Target, a DUF465 domain-containing protein from Pseudoalteromonas: MCKKTCNLIKELPEFRLKIAELELTDKEFAKLLADYCALEQQITAMEQNTVADFELHIKDLKTRCITIKDRLYIRLKHAP

Starting antibody Fv and first reference, numbered sequentially along each chain: VH: QVQLQESGPGLVKPSQTLSLTCSFSGFSLEGKKLKIGWIRQPSGKGLEWLAYINYEDDANYNPSLKSRLTISKDTSKNQVSLKITSVTAADTAVYFCARSYVNIIFYWGQGTLVTVSS VL: DIQMTQSTSSLSASVGDRVTITCRASQRISMLLAWYQQKPGKAVKLLIYYASSLMSGVPSRFSGSGSGTDYTLTISSLQQEDFATYFCQQTYDDPLTFGQGTKLEIK

Folding the sequences together gives this model.
Amino acid sequence: MCKKTCNLIKELPEFRLKIAELELTDKEFAKLLADYCALEQQITAMEQNTVADFELHIKDLKTRCITIKDRLYIRLKHAP
Amino acid sequence: QVQLQESGPGLVKPSQTLSLTCSFSGFSLEGKKLKIGWIRQPSGKGLEWLAYINYEDDANYNPSLKSRLTISKDTSKNQVSLKITSVTAADTAVYFCARSYVNIIFYWGQGTLVTVSS
Amino acid sequence: DIQMTQSTSSLSASVGDRVTITCRASQRISMLLAWYQQKPGKAVKLLIYYASSLMSGVPSRFSGSGSGTDYTLTISSLQQEDFATYFCQQTYDDPLTFGQGTKLEIK
């Protein structure tokens, strides 16, 4: 579970309250959010190092991050 | 082309200090998240992480073995060394040099067998 | 410490079989998991990181899946060169910990 300010809230501020609600009430949303936060933290850690050898791996992780974010957004848009 | 090569004594007597050296090439150890370290595998058993060190000499050790381990590097020689004190038969294993990036081990050496025996 | 468990230590299979190897973590690791292949006389090889991201040069018959505490490595059509020992590793937190390994043998 993401324990600090998640970048998703900063990117989707209009959903701040709904994100907090679904994290507590929707188990699948909570799992996806934890995966997103962990992946975003890993990408950030990789980008803080200037080793070009890993550029392709960072790009792959960013693509997966976009996919998870899209799934989170769909659940936010369609929540009652 | 990344290469890691372990060098060790082969045979060590109980209570002595085991010294291992990893010679590396094909990359620079620059970057806070790029680490080189050691993993061992006793015969017929699983893998056990021992230690990592980064460019800035930040060392991390397996807590269960920390009192017996010392990792160091010599950047002028492109070498990382591990010492294990007070060895017993339980330290008999294949020792691997490993390069990790953000806890993912992208490159492994071939391994060197160290036997602790009287 | 996070314990990684591979419940099957040895698995027999034939060329062409679909093989699944499982790995369980003692806590949720948020897909921060890697798979490695070990063959005698060769350097250990990283196959998969982040549970399902395939390393460059690894054949597409290898795939990874899972979430939370339960993860799998699948080989869709086993080849002669795939007989090896496979280890999972959590990349979530120190100390780095590995599963005990699953040896894939010729039936």
């Amino acid at each position: 579970m993401c324990k600090k300010t998640c970048n998703l809230i900063k990117e989707l501020p209009e959903f701040r309250l709904k994100i907090a609600e679904l994290e507590l009430t929707d188990k699948e949303f909570a799992k996806l959010l934890a995966d997103y936060c962990a992946l975003e933290q890993q990408i950030t850690a990789m980008e803080q190092n200037t080793v070009a050898d890993f550029e392709l791996h960072i790009k792959d992780l960013k693509t997966r991050c976009i996919t998870i974010k899209d799934r989170l957004y769909i659940r936010l848009k369609h929540a009652p | 082309q990344v290469q890691l090569q372990e060098s060790g004594p082969g045979l060590v007597k109980p209570s002595q200090t085991l010294s291992l050296t990893c010679s590396f090439s094909g990359f620079s150890l620059e970057g806070k998240k790029l680490k080189i370290g050691w993993i061992r595998q006793p015969s017929g058993k699983g893998l056990e992480w021992l230690a990592y060190i980064n460019y800035e000499d930040d060392a991390n050790y397996n807590p269960s073995l920390k009192s017996r381990l010392t990792i160091s590097k010599d950047t002028s020689k492109n070498q990382v060394s591990l010492k294990i004190t007070s060895v017993t038969a339980a330290d008999t294993a294949v020792y691997f040099c490993a390069r990790s990036y953000v806890n993912i081990i992208f490159y492994w050496g071939q391994g060197t067998l160290v036997t602790v025996s009287s | 410490d996070i314990q990684m468990t591979q419940s099957t230590s040895s698995l027999s299979a034939s060329v062409g079989d679909r093989v699944t190897i499982t790995c369980r973590a003692s806590q949720r690791i948020s897909m921060l998991l890697a798979w490695y292949q070990q063959k005698p006389g060769k350097a250990v090889k990283l196959l998969i990181y982040y549970a399902s991201s395939l390393m460059s040069g690894v054949p597409s018959r290898f795939s990874g899946s899972g979430s939370g505490t339960d993860y799998t490595l699948t080989i869709s059509s086993l080849q002669q060169e795939d007989f090896a020992t496979y280890f999972c590793q959590q990349t979530y937190d120190d100390p780095l910990t590995f599963g005990q390994g699953t040896k894939l043998e010729i039936k």

All structures and binding effects here are computed predictions that have not been tested by experiment.

## Mutant 1: light-chain S30T

S30, in CDR-L1, grazes the target's A34, D35 and A38. True or false: with S30T, the antibody no longer binds as well as the reference.

Result: True, it is predicted to bind less well, and the complex cannot be modeled reliably. Threonine's extra methyl group may crowd the target helix.

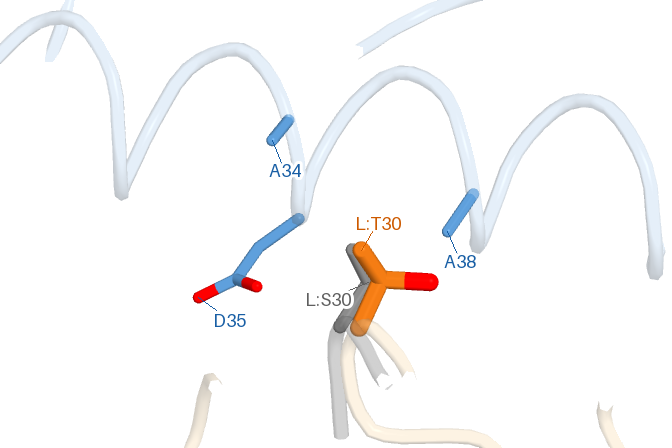
Light-chain S30T, with the old side chain in gray, the new one in orange and target A34, D35 and A38 in blue. The close-ups each come from a single predicted structure, whose polar contacts are dashed; the text follows the consensus of the predictions, so the two can differ.

## Mutant 2: light-chain R28F

R28, in CDR-L1, rests against target K31, although both are positively charged. What is R28F likely to do to binding?

Result: Likely diminish it. No dependable binding geometry emerges. Phenylalanine removes the like-charge pairing, but a flexible, polar side chain may suit this spot better than a hydrophobic ring.

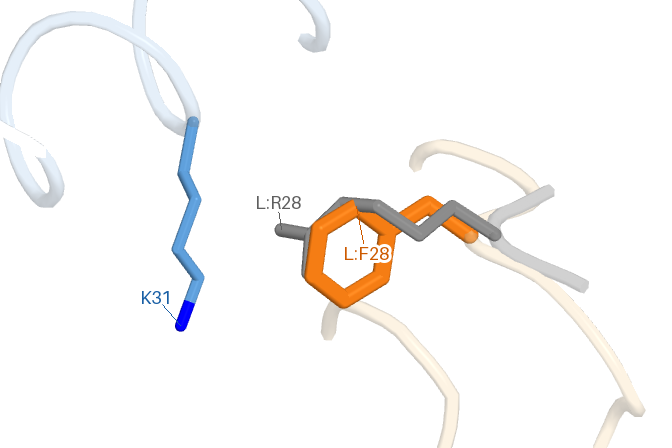
Light-chain R28F beside target K31.

## Mutant 3: heavy-chain V102S

V102, in CDR-H3, lies against target Q42 and M46, and its backbone hydrogen-bonds to Q42. Would V102S be worth keeping?

Result: No, predicted binding declines. The new contacts are uncertain, but small, polar serine probably cannot replace valine's nonpolar packing.

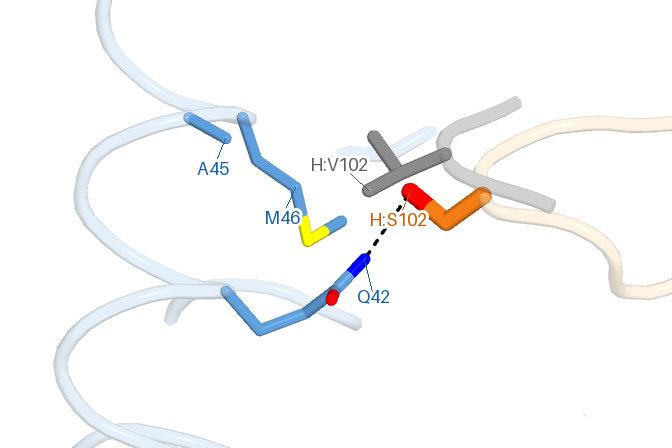
Heavy-chain V102S with target Q42, A45 and M46.

## Mutant 4: light-chain S30L

Leucine replaces the serine that skims target A34, D35 and A38. After S30L, how well does the antibody bind?

Result: Probably less well than before. Its placement on the target is unclear. Leucine may be too bulky here, and it has no hydroxyl to offer D35.

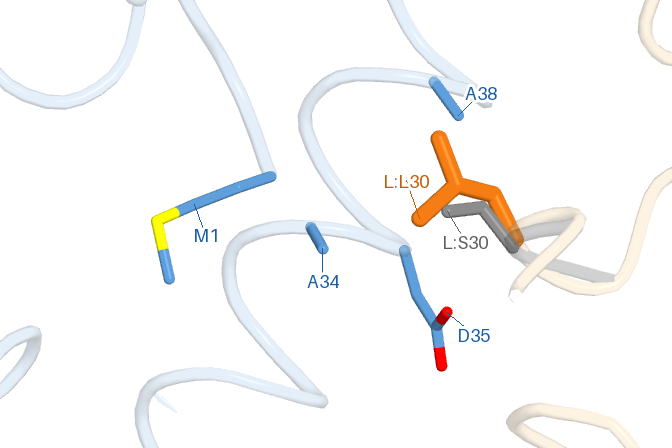
Light-chain S30L laid onto the reference's pose, with target M1, A34, D35 and A38.

## Mutant 5: heavy-chain L34W

L34, in CDR-H1, contacts target F54. What is the impact of L34W on binding strength?

Result: Predicted strength decreases. Tryptophan could in principle stack with phenylalanine, but no trustworthy structure supports that here. Its large ring system may not fit.

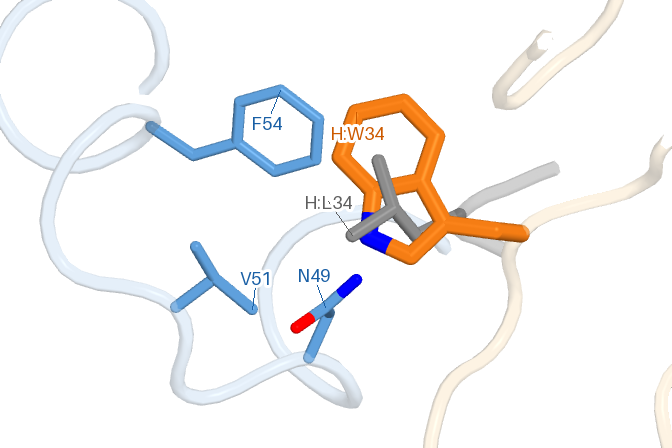
Heavy-chain L34W with target N49, V51 and F54.

## Mutant 6: light-chain S30M

Flexible, unbranched methionine takes serine's place beside target A34, D35 and A38. Is there any binding penalty from S30M?

Result: Yes, a penalty is predicted, again without a reliable structure. Threonine, leucine and methionine are all larger than serine, which suggests that room is limited.

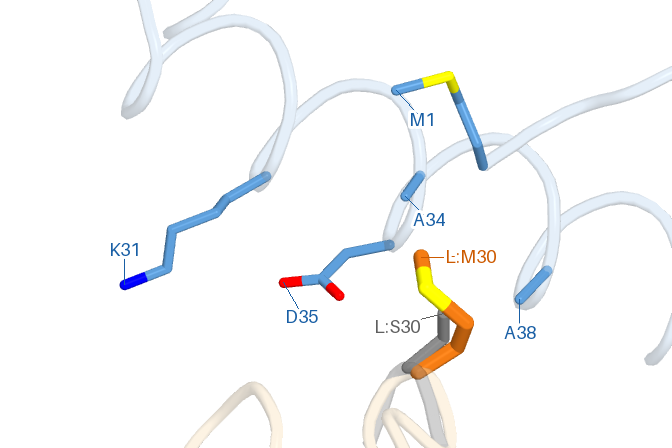
Light-chain S30M laid onto the reference's pose, with target M1, K31, A34, D35 and A38.

## Mutant 7: light-chain S53Q

S53, in CDR-L2, hydrogen-bonds to both D60 and R64 of the target. True or false: S53Q leaves the antibody binding less well than the reference.

Result: True, weaker binding is expected. The contacts cannot be assigned with confidence, but glutamine may be too long to bridge the same partners.

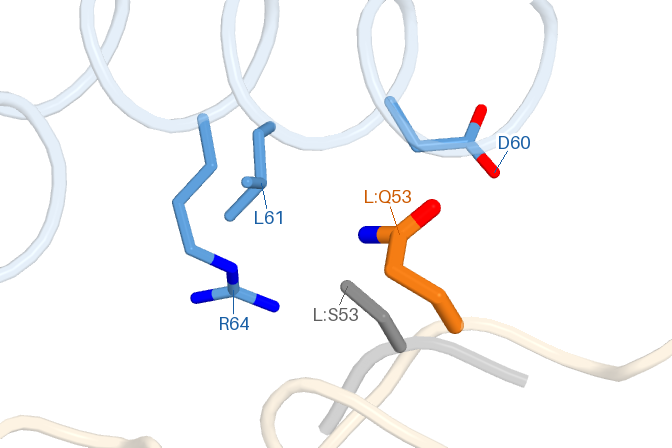
Light-chain S53Q with target D60, L61 and R64.

## Mutant 8: heavy-chain Y101L

Y101, in CDR-H3, presses against target M46 and F54 and hydrogen-bonds to the M46 backbone. What is Y101L likely to do to binding?

Result: Likely enhance it, and this mutant becomes the reference. Leucine gives up the hydrogen bond, keeps both packing partners and also touches target N49. Elsewhere, light-chain R28 gains a salt bridge to target D35, while the backbone of heavy-chain K32 loses its hydrogen bond to N49. A compact aliphatic side chain may fit this hydrophobic patch better than tyrosine.

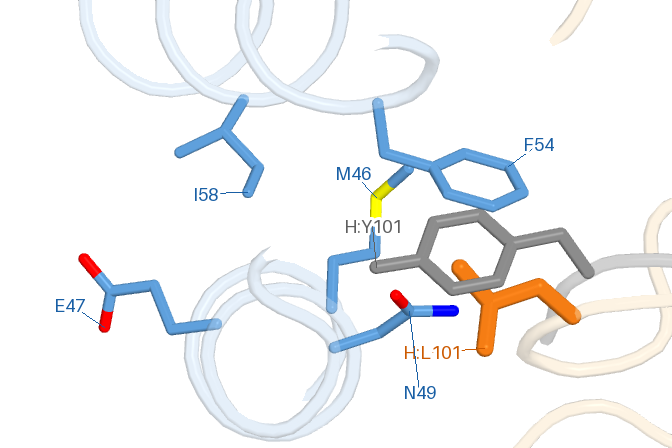
Heavy-chain Y101L with target M46, E47, N49, F54 and I58.

## Mutant 9: heavy-chain F106Y

F106, in CDR-H3, sits against target F54 and H57. If F106Y were added, would it be worth keeping?

Result: Yes, predicted binding improves, and the reference now carries heavy-chain Y101L/F106Y. Tyrosine keeps the same partners, while light-chain Y49 loses its hydrogen bond to H57. A hydroxyl may suit the polar surroundings of the histidine, but the contacts do not explain the gain.

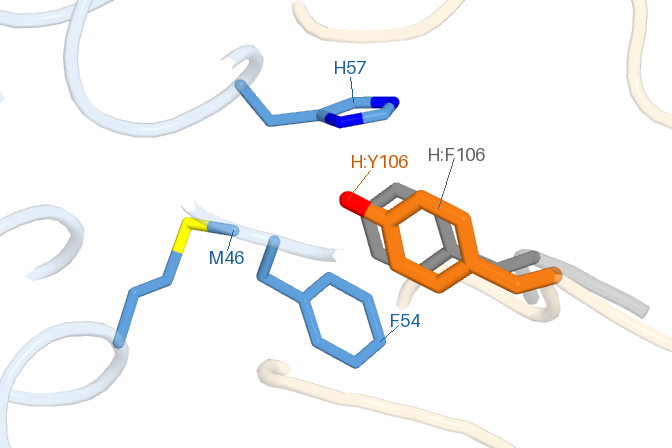
Heavy-chain F106Y with target M46, F54 and H57.

## Mutant 10: light-chain S52P

S52, in CDR-L2, hydrogen-bonds to target R64. After S52P, how well does the antibody bind?

Result: Probably far less well than before. Proline loses the hydrogen bond and only brushes R64. Besides lacking a hydroxyl, it restricts the backbone, which may strain this short loop.

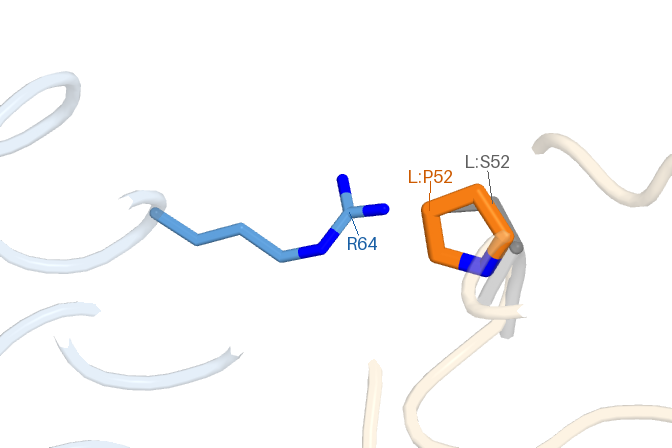
Light-chain S52P beside target R64.

## Mutant 11: light-chain L32W

L32, in CDR-L1, makes only glancing contact with target A38 and Q42 in the reference. How does L32W affect binding strength?

Result: Predicted strength drops sharply, and no convincing complex emerges. Sparse contact need not mean spare room, and tryptophan may collide with the target helix.

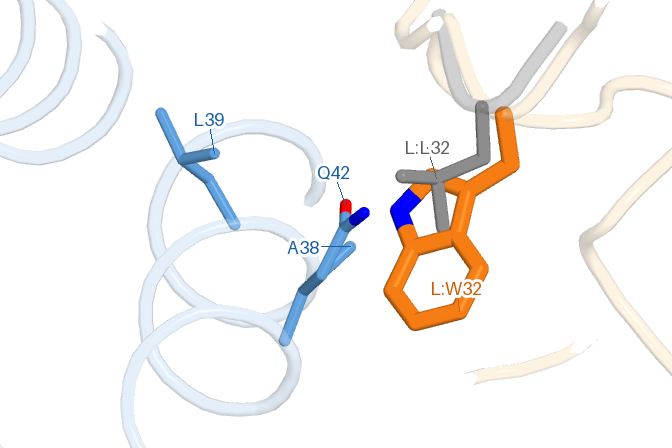
Light-chain L32W with target A38, L39 and Q42.

## Mutant 12: heavy-chain V102D

V102 now nestles against target Q42, A45 and M46. Does V102D carry any binding penalty?

Result: Yes, a large one is predicted, and the binding geometry is unresolved. Burying a charge against alanine and methionine is probably costly. As with serine, the outcome points to a need for nonpolar packing.

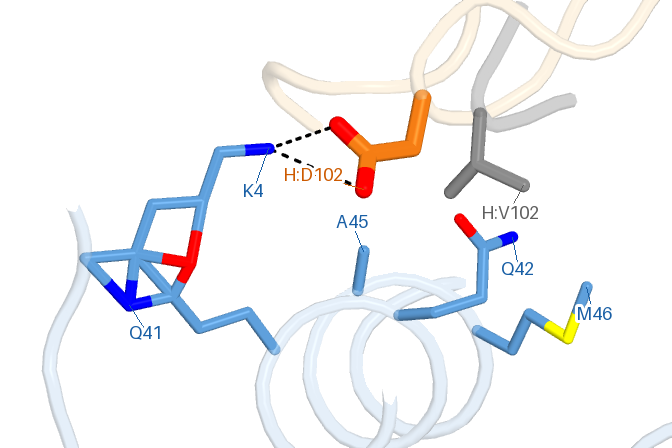
Heavy-chain V102D with target K4, Q41, Q42, A45 and M46.

## Mutant 13: heavy-chain I104T

I104, in CDR-H3, just reaches target Q42. True or false: with I104T, the antibody no longer binds as well as the reference.

Result: False, it is predicted to bind better, and the reference becomes heavy-chain Y101L/I104T/F106Y. Threonine's contact with Q42 is also faint, but the backbone of light-chain Y50 regains a hydrogen bond to target R64 seen in the starting design. Threonine keeps isoleucine's beta branch while being smaller and more polar, so it may help indirectly by letting the loops settle.

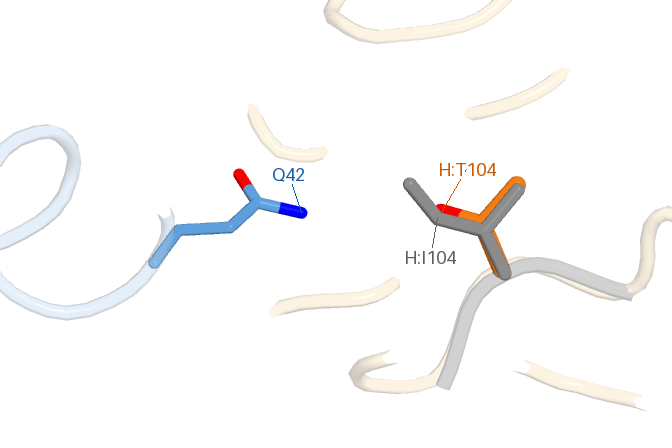
Heavy-chain I104T beside target Q42.

## Mutant 14: heavy-chain L34T

L34 touches target F54 in the starting design but has no consistent partner in the current reference. What is L34T likely to do to binding?

Result: Likely very little, so the reference stays. Threonine has no regular target contact either. Heavy-chain Y106 gains a hydrogen bond to target H57, and light-chain Y49 gains packing against target D60. Meanwhile, packing is lost between heavy-chain V102 and target Q42, and between light-chain M55 and H57. These shifts may cancel out.

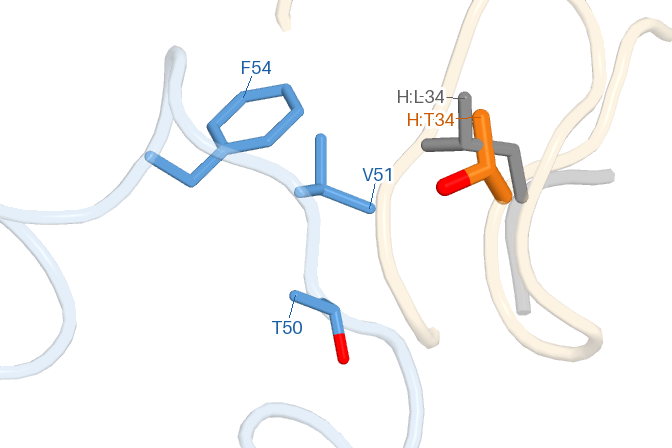
Heavy-chain L34T with target T50, V51 and F54.

## Mutant 15: light-chain S53Q

In the current reference, S53 still bridges target D60 and R64. Would S53Q be worth keeping in this background?

Result: No, predicted binding declines steeply. Glutamine keeps the hydrogen bond to R64 but loses the one to D60, and light-chain Y50 loses its backbone bond to R64. This supports the idea that serine's short reach suits the site.

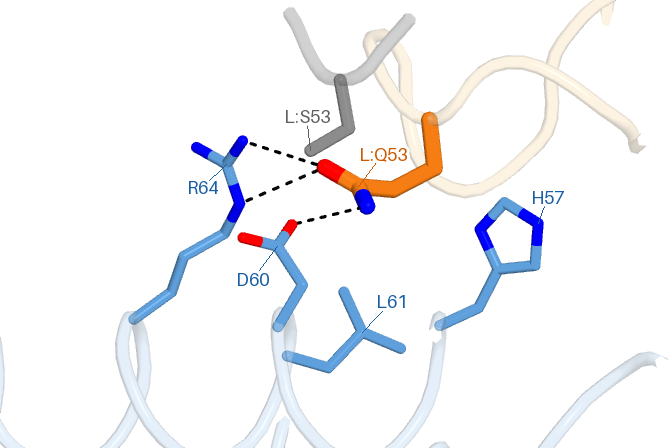
Light-chain S53Q with target H57, D60, L61 and R64.

## Mutant 16: heavy-chain T104S

T104 lightly touches target Q42. After T104S removes its methyl group, how well does the antibody bind?

Result: Probably much less well. Serine still grazes Q42, but heavy-chain V102 no longer rests on target M46. The branch at position 104 may help hold CDR-H3 in shape, which a hydroxyl alone apparently cannot do.

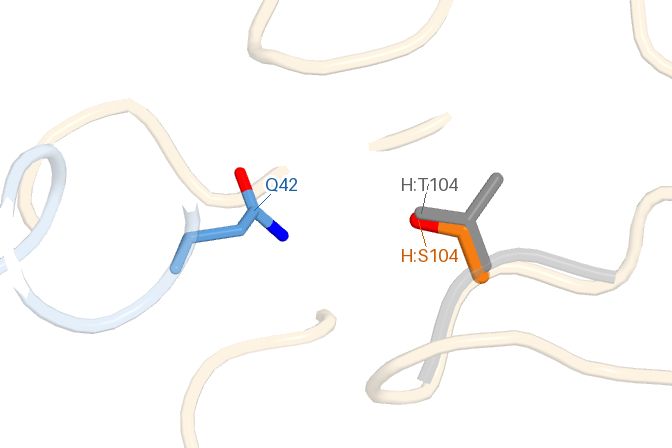
Heavy-chain T104S beside target Q42.

## What the target wants

The best design carries heavy-chain Y101L/I104T/F106Y. It is predicted to bind far better than the start, with moderate confidence in the modeled interface.

Its sequence: VH: QVQLQESGPGLVKPSQTLSLTCSFSGFSLEGKKLKIGWIRQPSGKGLEWLAYINYEDDANYNPSLKSRLTISKDTSKNQVSLKITSVTAADTAVYFCARSLVNTIYYWGQGTLVTVSS VL: DIQMTQSTSSLSASVGDRVTITCRASQRISMLLAWYQQKPGKAVKLLIYYASSLMSGVPSRFSGSGSGTDYTLTISSLQQEDFATYFCQQTYDDPLTFGQGTKLEIK

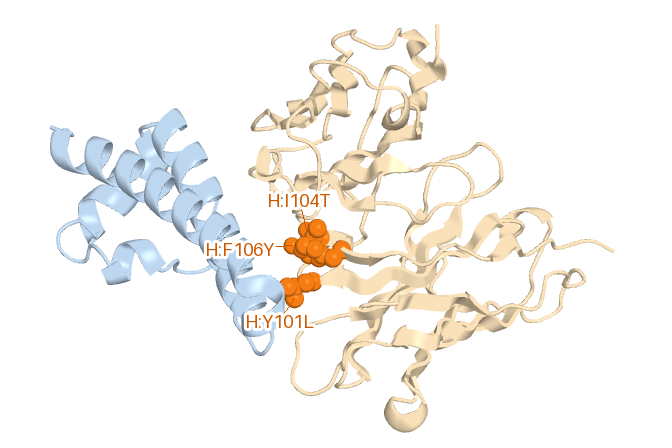
The final complex, with the target in pale blue, the antibody in pale orange and heavy-chain Y101L/I104T/F106Y as orange spheres.

On the heavy chain, the predictions favor a CDR-H3 that covers target M46 and F54 with compact nonpolar side chains, L101 and V102, and sets the aromatic Y106 against target F54 and H57. Position 104 does best with small, branched threonine, despite little direct contact.

On the light chain, they favor short hydrogen-bonding side chains: S30 for target D35, S52 for target R64, and S53 for target D60 and R64. Around these, light-chain Y49 and Y50 lie against target L61, and light-chain R28 forms a salt bridge with D35.

They argue against polar or charged replacements for heavy-chain V102, serine at heavy-chain 104, and tryptophan at heavy-chain 34, where threonine is tolerated. On the light chain, they disfavor larger residues at 30, 32 and 53, phenylalanine at 28 and proline at 52.